# Substitutions in a minibinder against a hydrophobin

The target, a hydrophobin from Agaricomycetes: MMLKAQLAVLLPMISSAIAICPGFNFGVGNVIPLGNGVNRWNVYNSNCDVVDGLTTNQNPCTSGTFGCTPPPILFNRYTNSFTGLIYNCRPDPNSGRCGNDVISVCCRNDGN

The starting 80-residue binder: SKERILEAINEDIVKKQERFEARQRRIRALRAESRRARRDGDDDDEERRERARQIRGLIRVNRILFRQLEINLAMREALS

Co-folded model of the target and the binder:
């Protein structure tokens, strides 16, 4: 009886990327318009914790945080604000969502 | 709303200021380490080059962070 309860508790802990971007380090959410031309993008870890982000009224592609493809614009590079490490980003069919925030690109270290 | 925007801006400012200052402290520590090694006459060439690489990386990342802080501070000023 206690063994079955412990197994149930452990199942969420052994799930790979519970919410987003299996096989990647981070997922970048969609634009969050805050008003007055100010936009926010959240960066999530695999558990949907917000671990970084960008709030700006400027082009996010010139921010230093995100790099972009030629049009149509998509984030293809993410530089973590706190570590300075650079991650390559791309859409992924399994990118997922964090709450109401649909993940637009998944990012991992190096072009893998 | 204006209040929601200011809250997001202020949160970013605080987190990024703390990280910027932490990196400035690390740069100062690395520079002090280099001064001690030169003073003591035991500054290995590879160790010196590694410290220089670390300092350059920290400066680069802090330059990015400082630009983000400048933008956030200007946005806050315009809304206040």
């Amino acid at each position: 009886m206690m063994l079955k309860a412990q197994l149930a508790v452990l199942l969420p802990m052994i799930s790979s990327a519970i919410a987003i971007c299996p096989g990647f380090n981070f997922g970048v959410g969609n634009v969050i318009p805050l008003g007055n031309g100010v936009n926010r993008w959240n960066v999530y870890n695999s558990n949907c914790d917000v671990v970084d982000g960008l709030t700006t009224n400027q082009n996010p592609c010139t921010s230093g945080t995100f790099g972009c493809t030629p049009p149509p614009i998509l984030f293809n590079r993410y530089t973590n604000s706190f570590t300075g490490l650079i991650y390559n980003c791309r859409p992924d069919p399994n990118s997922g969502r964090c709450g109401n925030d649909v993940i637009s690109v998944c990012c991992r270290n190096d072009g893998n | 709303s204006k209040e929601r925007i200011l809250e997001a801006i202020n949160e970013d400012i605080v987190k990024k200021q703390e990280r910027f200052e932490a990196r400035q402290r690390r740069i100062r520590a690395l520079r002090a380490e280099s001064r001690r090694a030169r003073r003591d006459g035991d500054d290995d060439d590879e160790e010196r080059r590694e410290r220089a690489r670390q300092i350059r990386g920290l400066i680069r990342v802090n330059r990015i962070l400082f630009r983000q802080l400048e933008i956030n501070l200007a946005m806050r000023e315009a809304l206040s």

Two binder helices lie across a site built from target strands, which carry Leu34, Val38, Arg40 and Asp52 to Thr56, and target loops, including Ser63 to Thr65 and Ser81 to Thr83. All structures and outcomes here are computed predictions, not measurements.

Every substitution is in the binder, and each design is compared with the parent sequence, meaning the best one so far.

## Isoleucine 9 to tyrosine

What does an aromatic ring do here? Predicted affinity falls. Ile9 has no consistent contact with the target, and the variant cannot be placed reliably, so the cause is unclear.

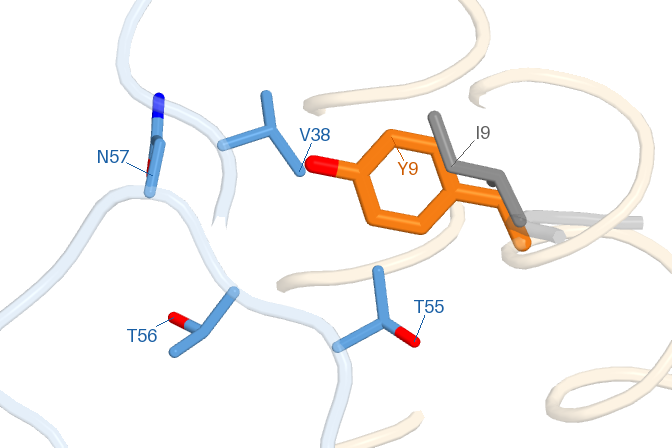
Isoleucine 9 (gray) to tyrosine (orange), with target Val38, Thr55, Thr56 and Asn57 in blue. Only one of the repeated predictions is pictured each time, with dashes for its possible hydrogen bonds; only those that persist from model to model count as bonds in the text.

## Isoleucine 5 to alanine, methionine 75 to tyrosine

What if one side chain shrinks while another grows? The design ranks worse. In the parent, Ile5 covers target Leu34, Gly35, Asn36 and Val38, while Met75 lies against target Val38, Thr56 and Asn57. Either substitution could spoil this packing, but the new binding arrangement is uncertain.

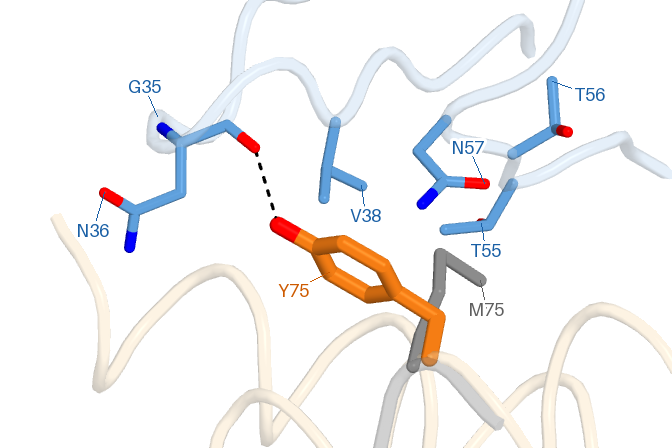
Methionine 75 to tyrosine, near target Val38, Thr56 and Asn57.

## Alanine 8 to valine, arginine 23 to asparagine

How does this pair fare? Predicted affinity rises sharply, and both substitutions enter the parent sequence. Val8 rests against target Leu34, which alanine only grazes. Asn23 gives up arginine's hydrogen bonds to the backbone of target Ser81 and Phe82, while binder Gln68 gains one to the backbone of target Ser63. Fuller nonpolar packing may explain the gain, though neither substitution is tested alone.

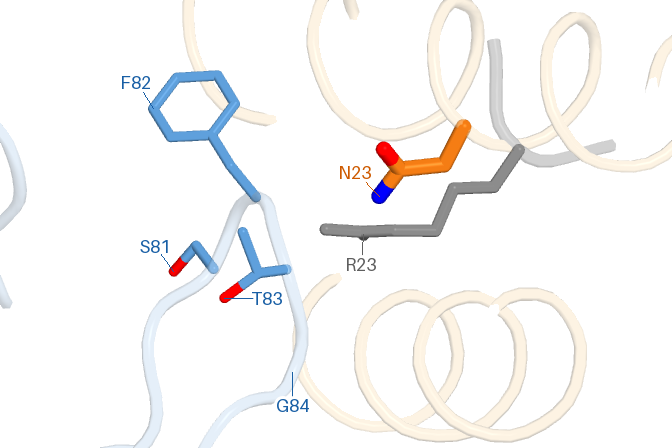
Arginine 23 to asparagine, beside target Ser81 to Gly84.

## Lysine 2 to arginine, leucine 58 to methionine

What follows from these two conservative substitutions? Predicted affinity hardly moves, and the parent stays. Faint contacts with target Asn36 and Phe82, respectively, disappear, suggesting that they contribute little.

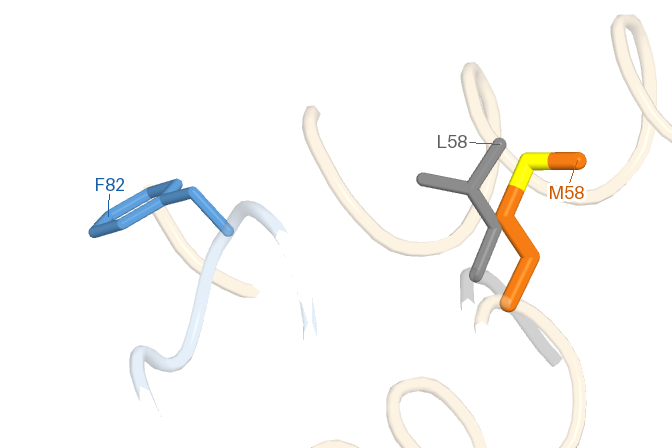
Leucine 58 to methionine, near target Phe82.

## Isoleucine 64 to arginine, glutamine 68 to histidine

Where does this design rank? About level with the parent, which is retained. His68 loses glutamine's packing against target Leu54 and its hydrogen bonds to target Ser63 and Thr65. Arg64 may compensate: where isoleucine simply rests on target Gly64, it hydrogen-bonds to that backbone and reaches target Thr79.

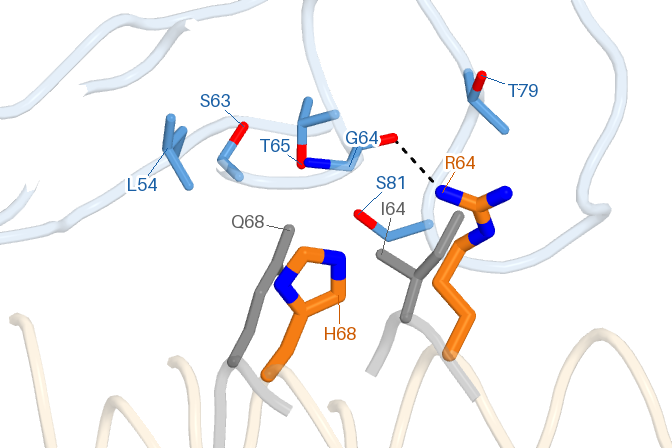
Isoleucine 64 to arginine and glutamine 68 to histidine, with target Leu54, Ser63 to Thr65 and Thr79.

## Arginine 19 to leucine, glutamine 68 to serine

What does shortening both side chains do? It is predicted to destabilize the complex greatly. The parent's Arg19 forms a salt bridge with target Asp52, which leucine cannot make, and serine may be too short to reach Gln68's partners. With no dependable model of the variant complex, both explanations are tentative.

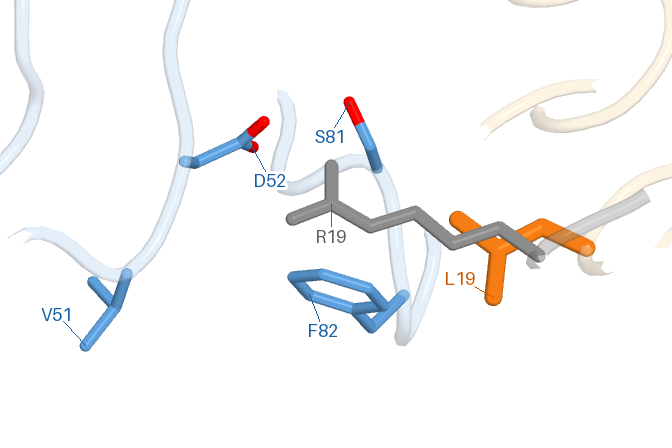
Arginine 19 to leucine, with target Val51, Asp52, Ser81 and Phe82.

## Glycine 57 to arginine

What comes of adding a long side chain? Predicted affinity increases, and Arg57 is carried forward. Glycine scarcely meets the target, whereas arginine hydrogen-bonds to the backbone of target Thr83 and lies along Gly84 and Leu85. The added reach probably helps, as may arginine's greater preference for helices.

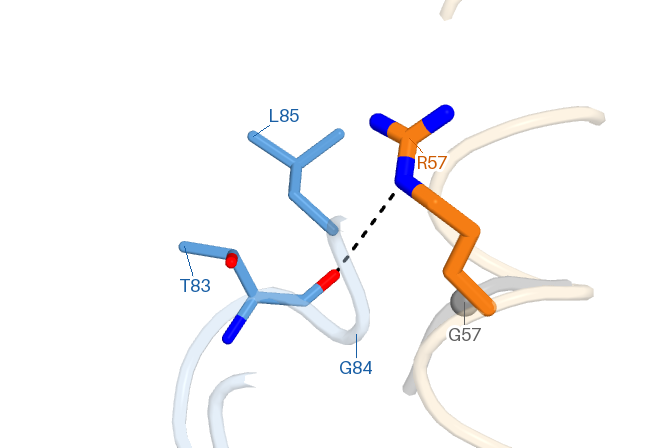
Glycine 57 to arginine, beside target Thr83, Gly84 and Leu85.

## Lysine 16 to threonine, arginine 57 to methionine

What happens when two positive charges go? Predicted affinity falls steeply. Thr16 loses lysine's salt bridge to target Asp52 and its hydrogen bond to the backbone of target Gly53. Met57 still packs against target Thr83 to Leu85, but without a hydrogen bond. Lost polar contacts at either position could be responsible.

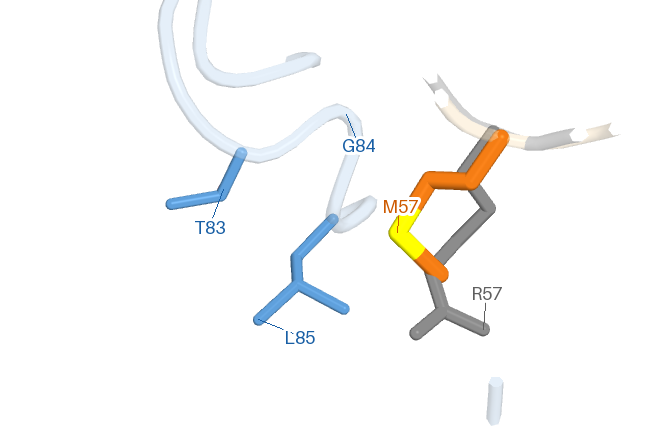
Arginine 57 to methionine, beside target Thr83, Gly84 and Leu85.

## Glutamine 68 to aspartate

Does a short acidic residue suit this position? The design ranks far worse. Asp68 only skims target Leu54, Ser63 and Thr65, losing glutamine's packing and hydrogen bonds. It probably also leaves a charge at the interface without a partner.

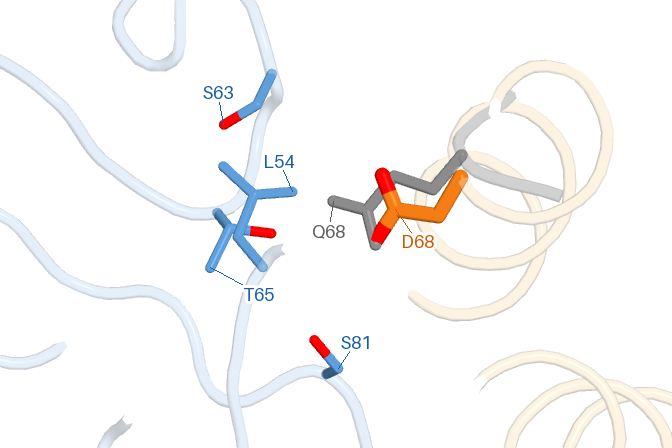
Glutamine 68 to aspartate, with target Leu54, Ser63, Thr65 and Ser81.

## Isoleucine 64 to glutamine

How does an amide compare with isoleucine? It is predicted to be very harmful. Both residues touch target Gly64, so the local contact does not explain the result. Changes elsewhere may matter, including loss of the hydrogen bond from binder Asn23 to target Ser81.

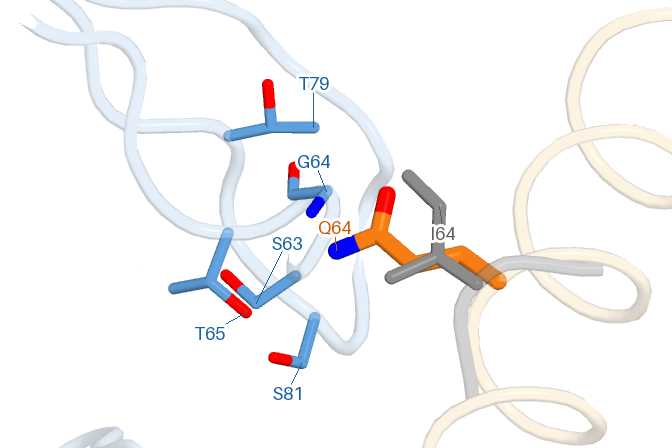
Isoleucine 64 to glutamine, near target Ser63, Gly64 and Thr65.

## Leucine 65 to isoleucine

What does moving a side-chain branch do? It is predicted to stabilize the complex, and Ile65 joins the parent sequence. The contacts offer no reason: both isomers just brush target Ser81, and binder Arg57 even loses its hydrogen bond to target Thr83.

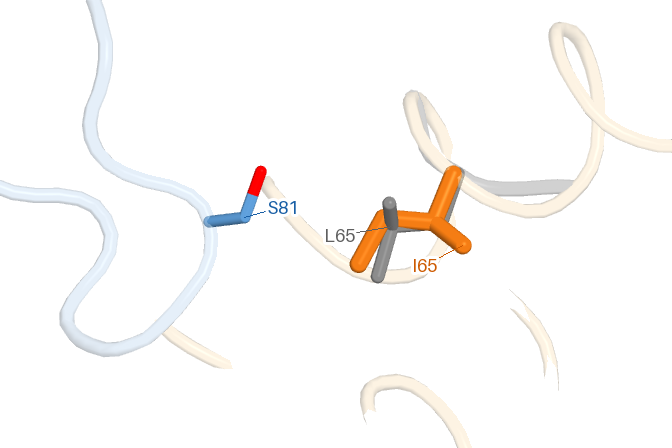
Leucine 65 to isoleucine, near target Ser81.

## Valine 61 to asparagine, isoleucine 71 to valine

How do these second-helix substitutions fare? Predicted affinity decreases greatly. Asn61 lacks valine's fit against target Ser81 and Gly84, and the shorter Val71 no longer reaches target Gln58. Lost packing is a likely cause, though the two effects cannot be separated.

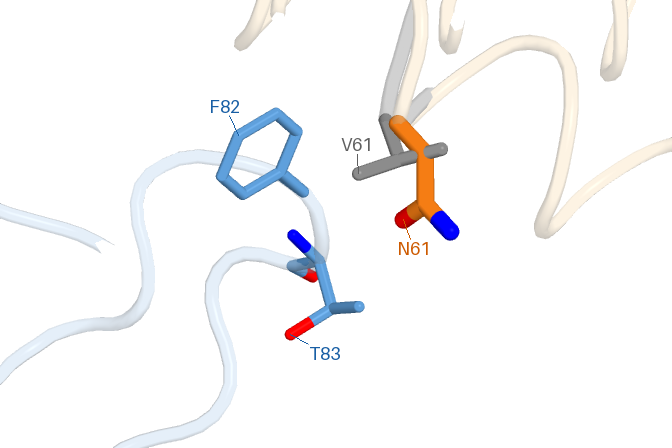
Valine 61 to asparagine, near target Phe82 and Thr83, with the old binder overlaid on the new pose.

## Aspartate 12 to leucine

What if this acid becomes nonpolar? The design ranks far worse. Asp12 forms a salt bridge with target Arg40 and sits against target Thr55, while leucine holds neither. The binder shifts and other first-helix contacts vanish, suggesting that the charge pair anchors this helix.

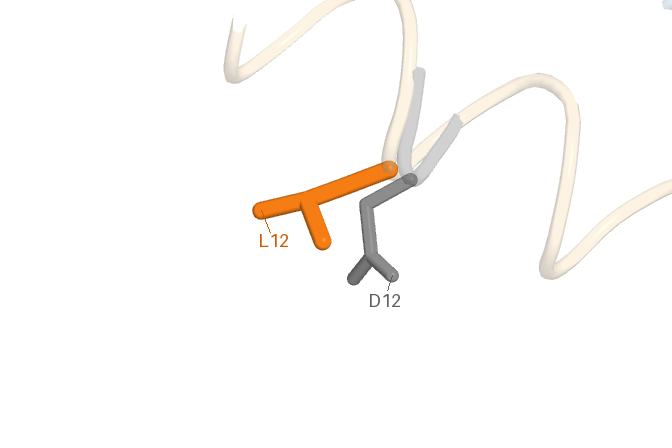
Aspartate 12 to leucine, with the old binder overlaid on the new pose.

## Arginine 19 to histidine, asparagine 23 to serine

What is the effect of these smaller polar residues? Predicted affinity falls. His19 keeps arginine's contact with target Phe82 but not with Ser81, and Ser23 loses asparagine's hydrogen bond to that serine's backbone. A looser hold on this loop may be the cause.

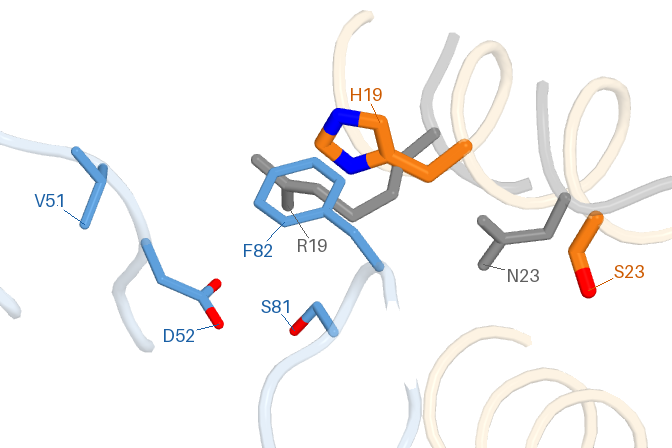
Arginine 19 to histidine and asparagine 23 to serine, with target Val51, Asp52, Ser81 and Phe82.

## Lysine 16 to isoleucine, glutamine 68 to isoleucine

How do two isoleucines perform here? Together they are predicted to be harmless, and the parent stays. Ile16 loses lysine's links to target Asp52 and Gly53, while Ile68 drops glutamine's hydrogen bonds but still meets target Leu54. That packing, with new hydrogen bonds from binder Asp12 and Asn72 to target Thr55, may offset the losses.

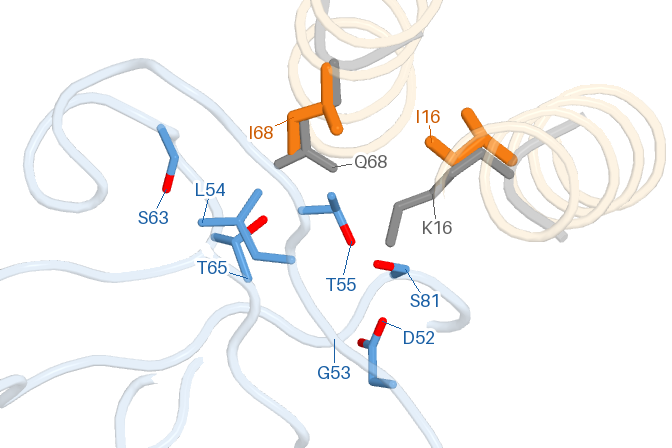
Lysine 16 and glutamine 68 to isoleucine, with target Asp52 to Thr55, Ser63 and Thr65.

## Alanine 78 to glutamate

What does an added negative charge do? Predicted affinity is essentially unchanged, and the substitution is not kept. Neither residue makes lasting contact with the target, which probably explains the tolerance.

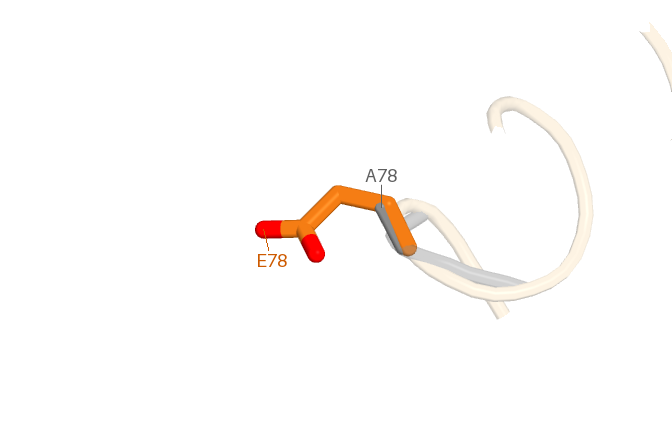
Alanine 78 to glutamate, with no target residue close enough to show.

## Isoleucine 5 to valine, glutamine 68 to methionine

Where does this combination rank? Far worse than the parent. Val5 keeps target Leu34 and Val38 but lets go of Gly35 and Asn36. Met68 touches target Ser63, without glutamine's hydrogen bonds or its contact with target Leu54. Either loss could contribute.

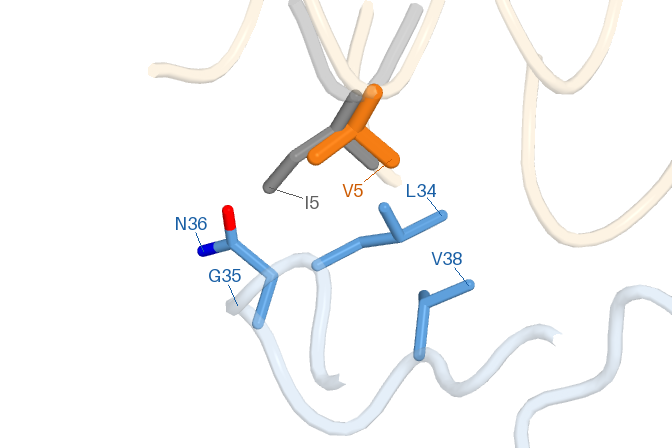
Isoleucine 5 to valine, with target Leu34, Gly35, Asn36 and Val38.

## Isoleucine 5 to tyrosine

What about a larger residue at position 5? Predicted affinity decreases sharply. Tyr5 adds a hydrogen bond to target Asn36 but loses target Gly35, and binder Met75 parts from target Thr55. The ring may fit this patch less closely than isoleucine does.

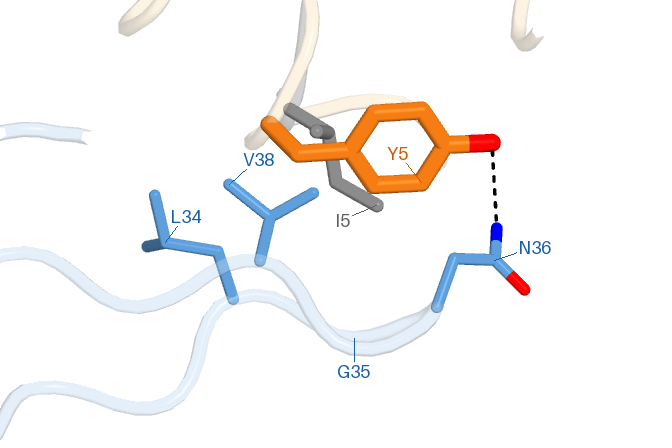
Isoleucine 5 to tyrosine, with target Leu34, Gly35, Asn36 and Val38.

## Valine 8 to threonine

What if a hydroxyl replaces a methyl group? The design ranks about the same, so Val8 remains. Threonine has a similar branched shape and still rests on target Leu34, suggesting that shape matters more here than strict hydrophobicity.

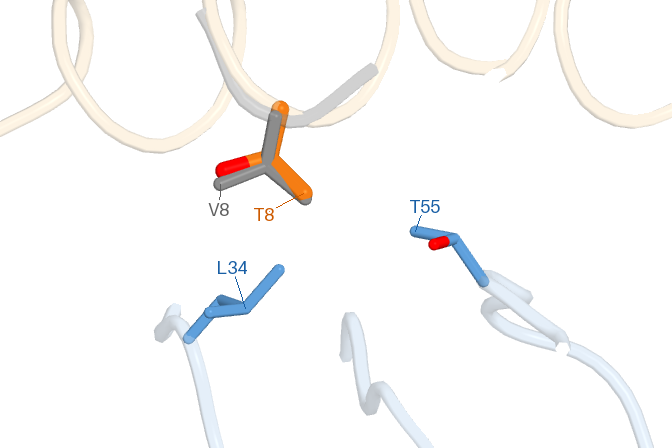
Valine 8 to threonine, near target Leu34 and Thr55.

## What the predictions favor

The best design ranks far better than the start. It combines alanine 8 to valine, arginine 23 to asparagine, glycine 57 to arginine and leucine 65 to isoleucine.

Its sequence: SKERILEVINEDIVKKQERFEANQRRIRALRAESRRARRDGDDDDEERRERARQIRRLIRVNRIIFRQLEINLAMREALS

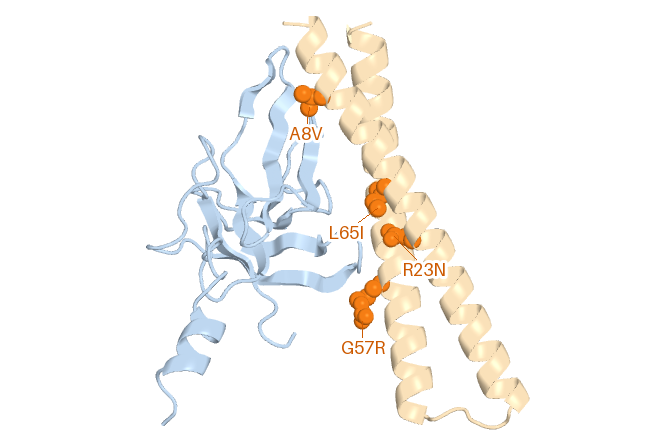
The final complex, with the target pale blue, the binder pale orange and side chains that differ from the start as orange spheres.

On the binder's first helix, the predictions favor isoleucine at position 5 against the target's Leu34 and Val38 patch, and aspartate at 12 opposite target Arg40. Valine or threonine suits position 8. Arg19 and Asn23 are favored beside target Ser81, though only paired substitutions support them.

On the second helix, they favor a long arginine at 57 against target Gly84 and Leu85, and isoleucines at 64 and 65, for reasons the contacts leave open. Gln68 offers both packing and hydrogen bonds, although histidine and isoleucine are tolerated there in particular pairs, which also show that binder Ile64 and Lys16 can be replaced. Paired results support keeping nonpolar Val61, Ile71 and Met75.

The clearest substitutions to avoid, each lowering predicted affinity on its own, are tyrosine at 5 or 9, leucine at 12, glutamine at 64 and aspartate at 68.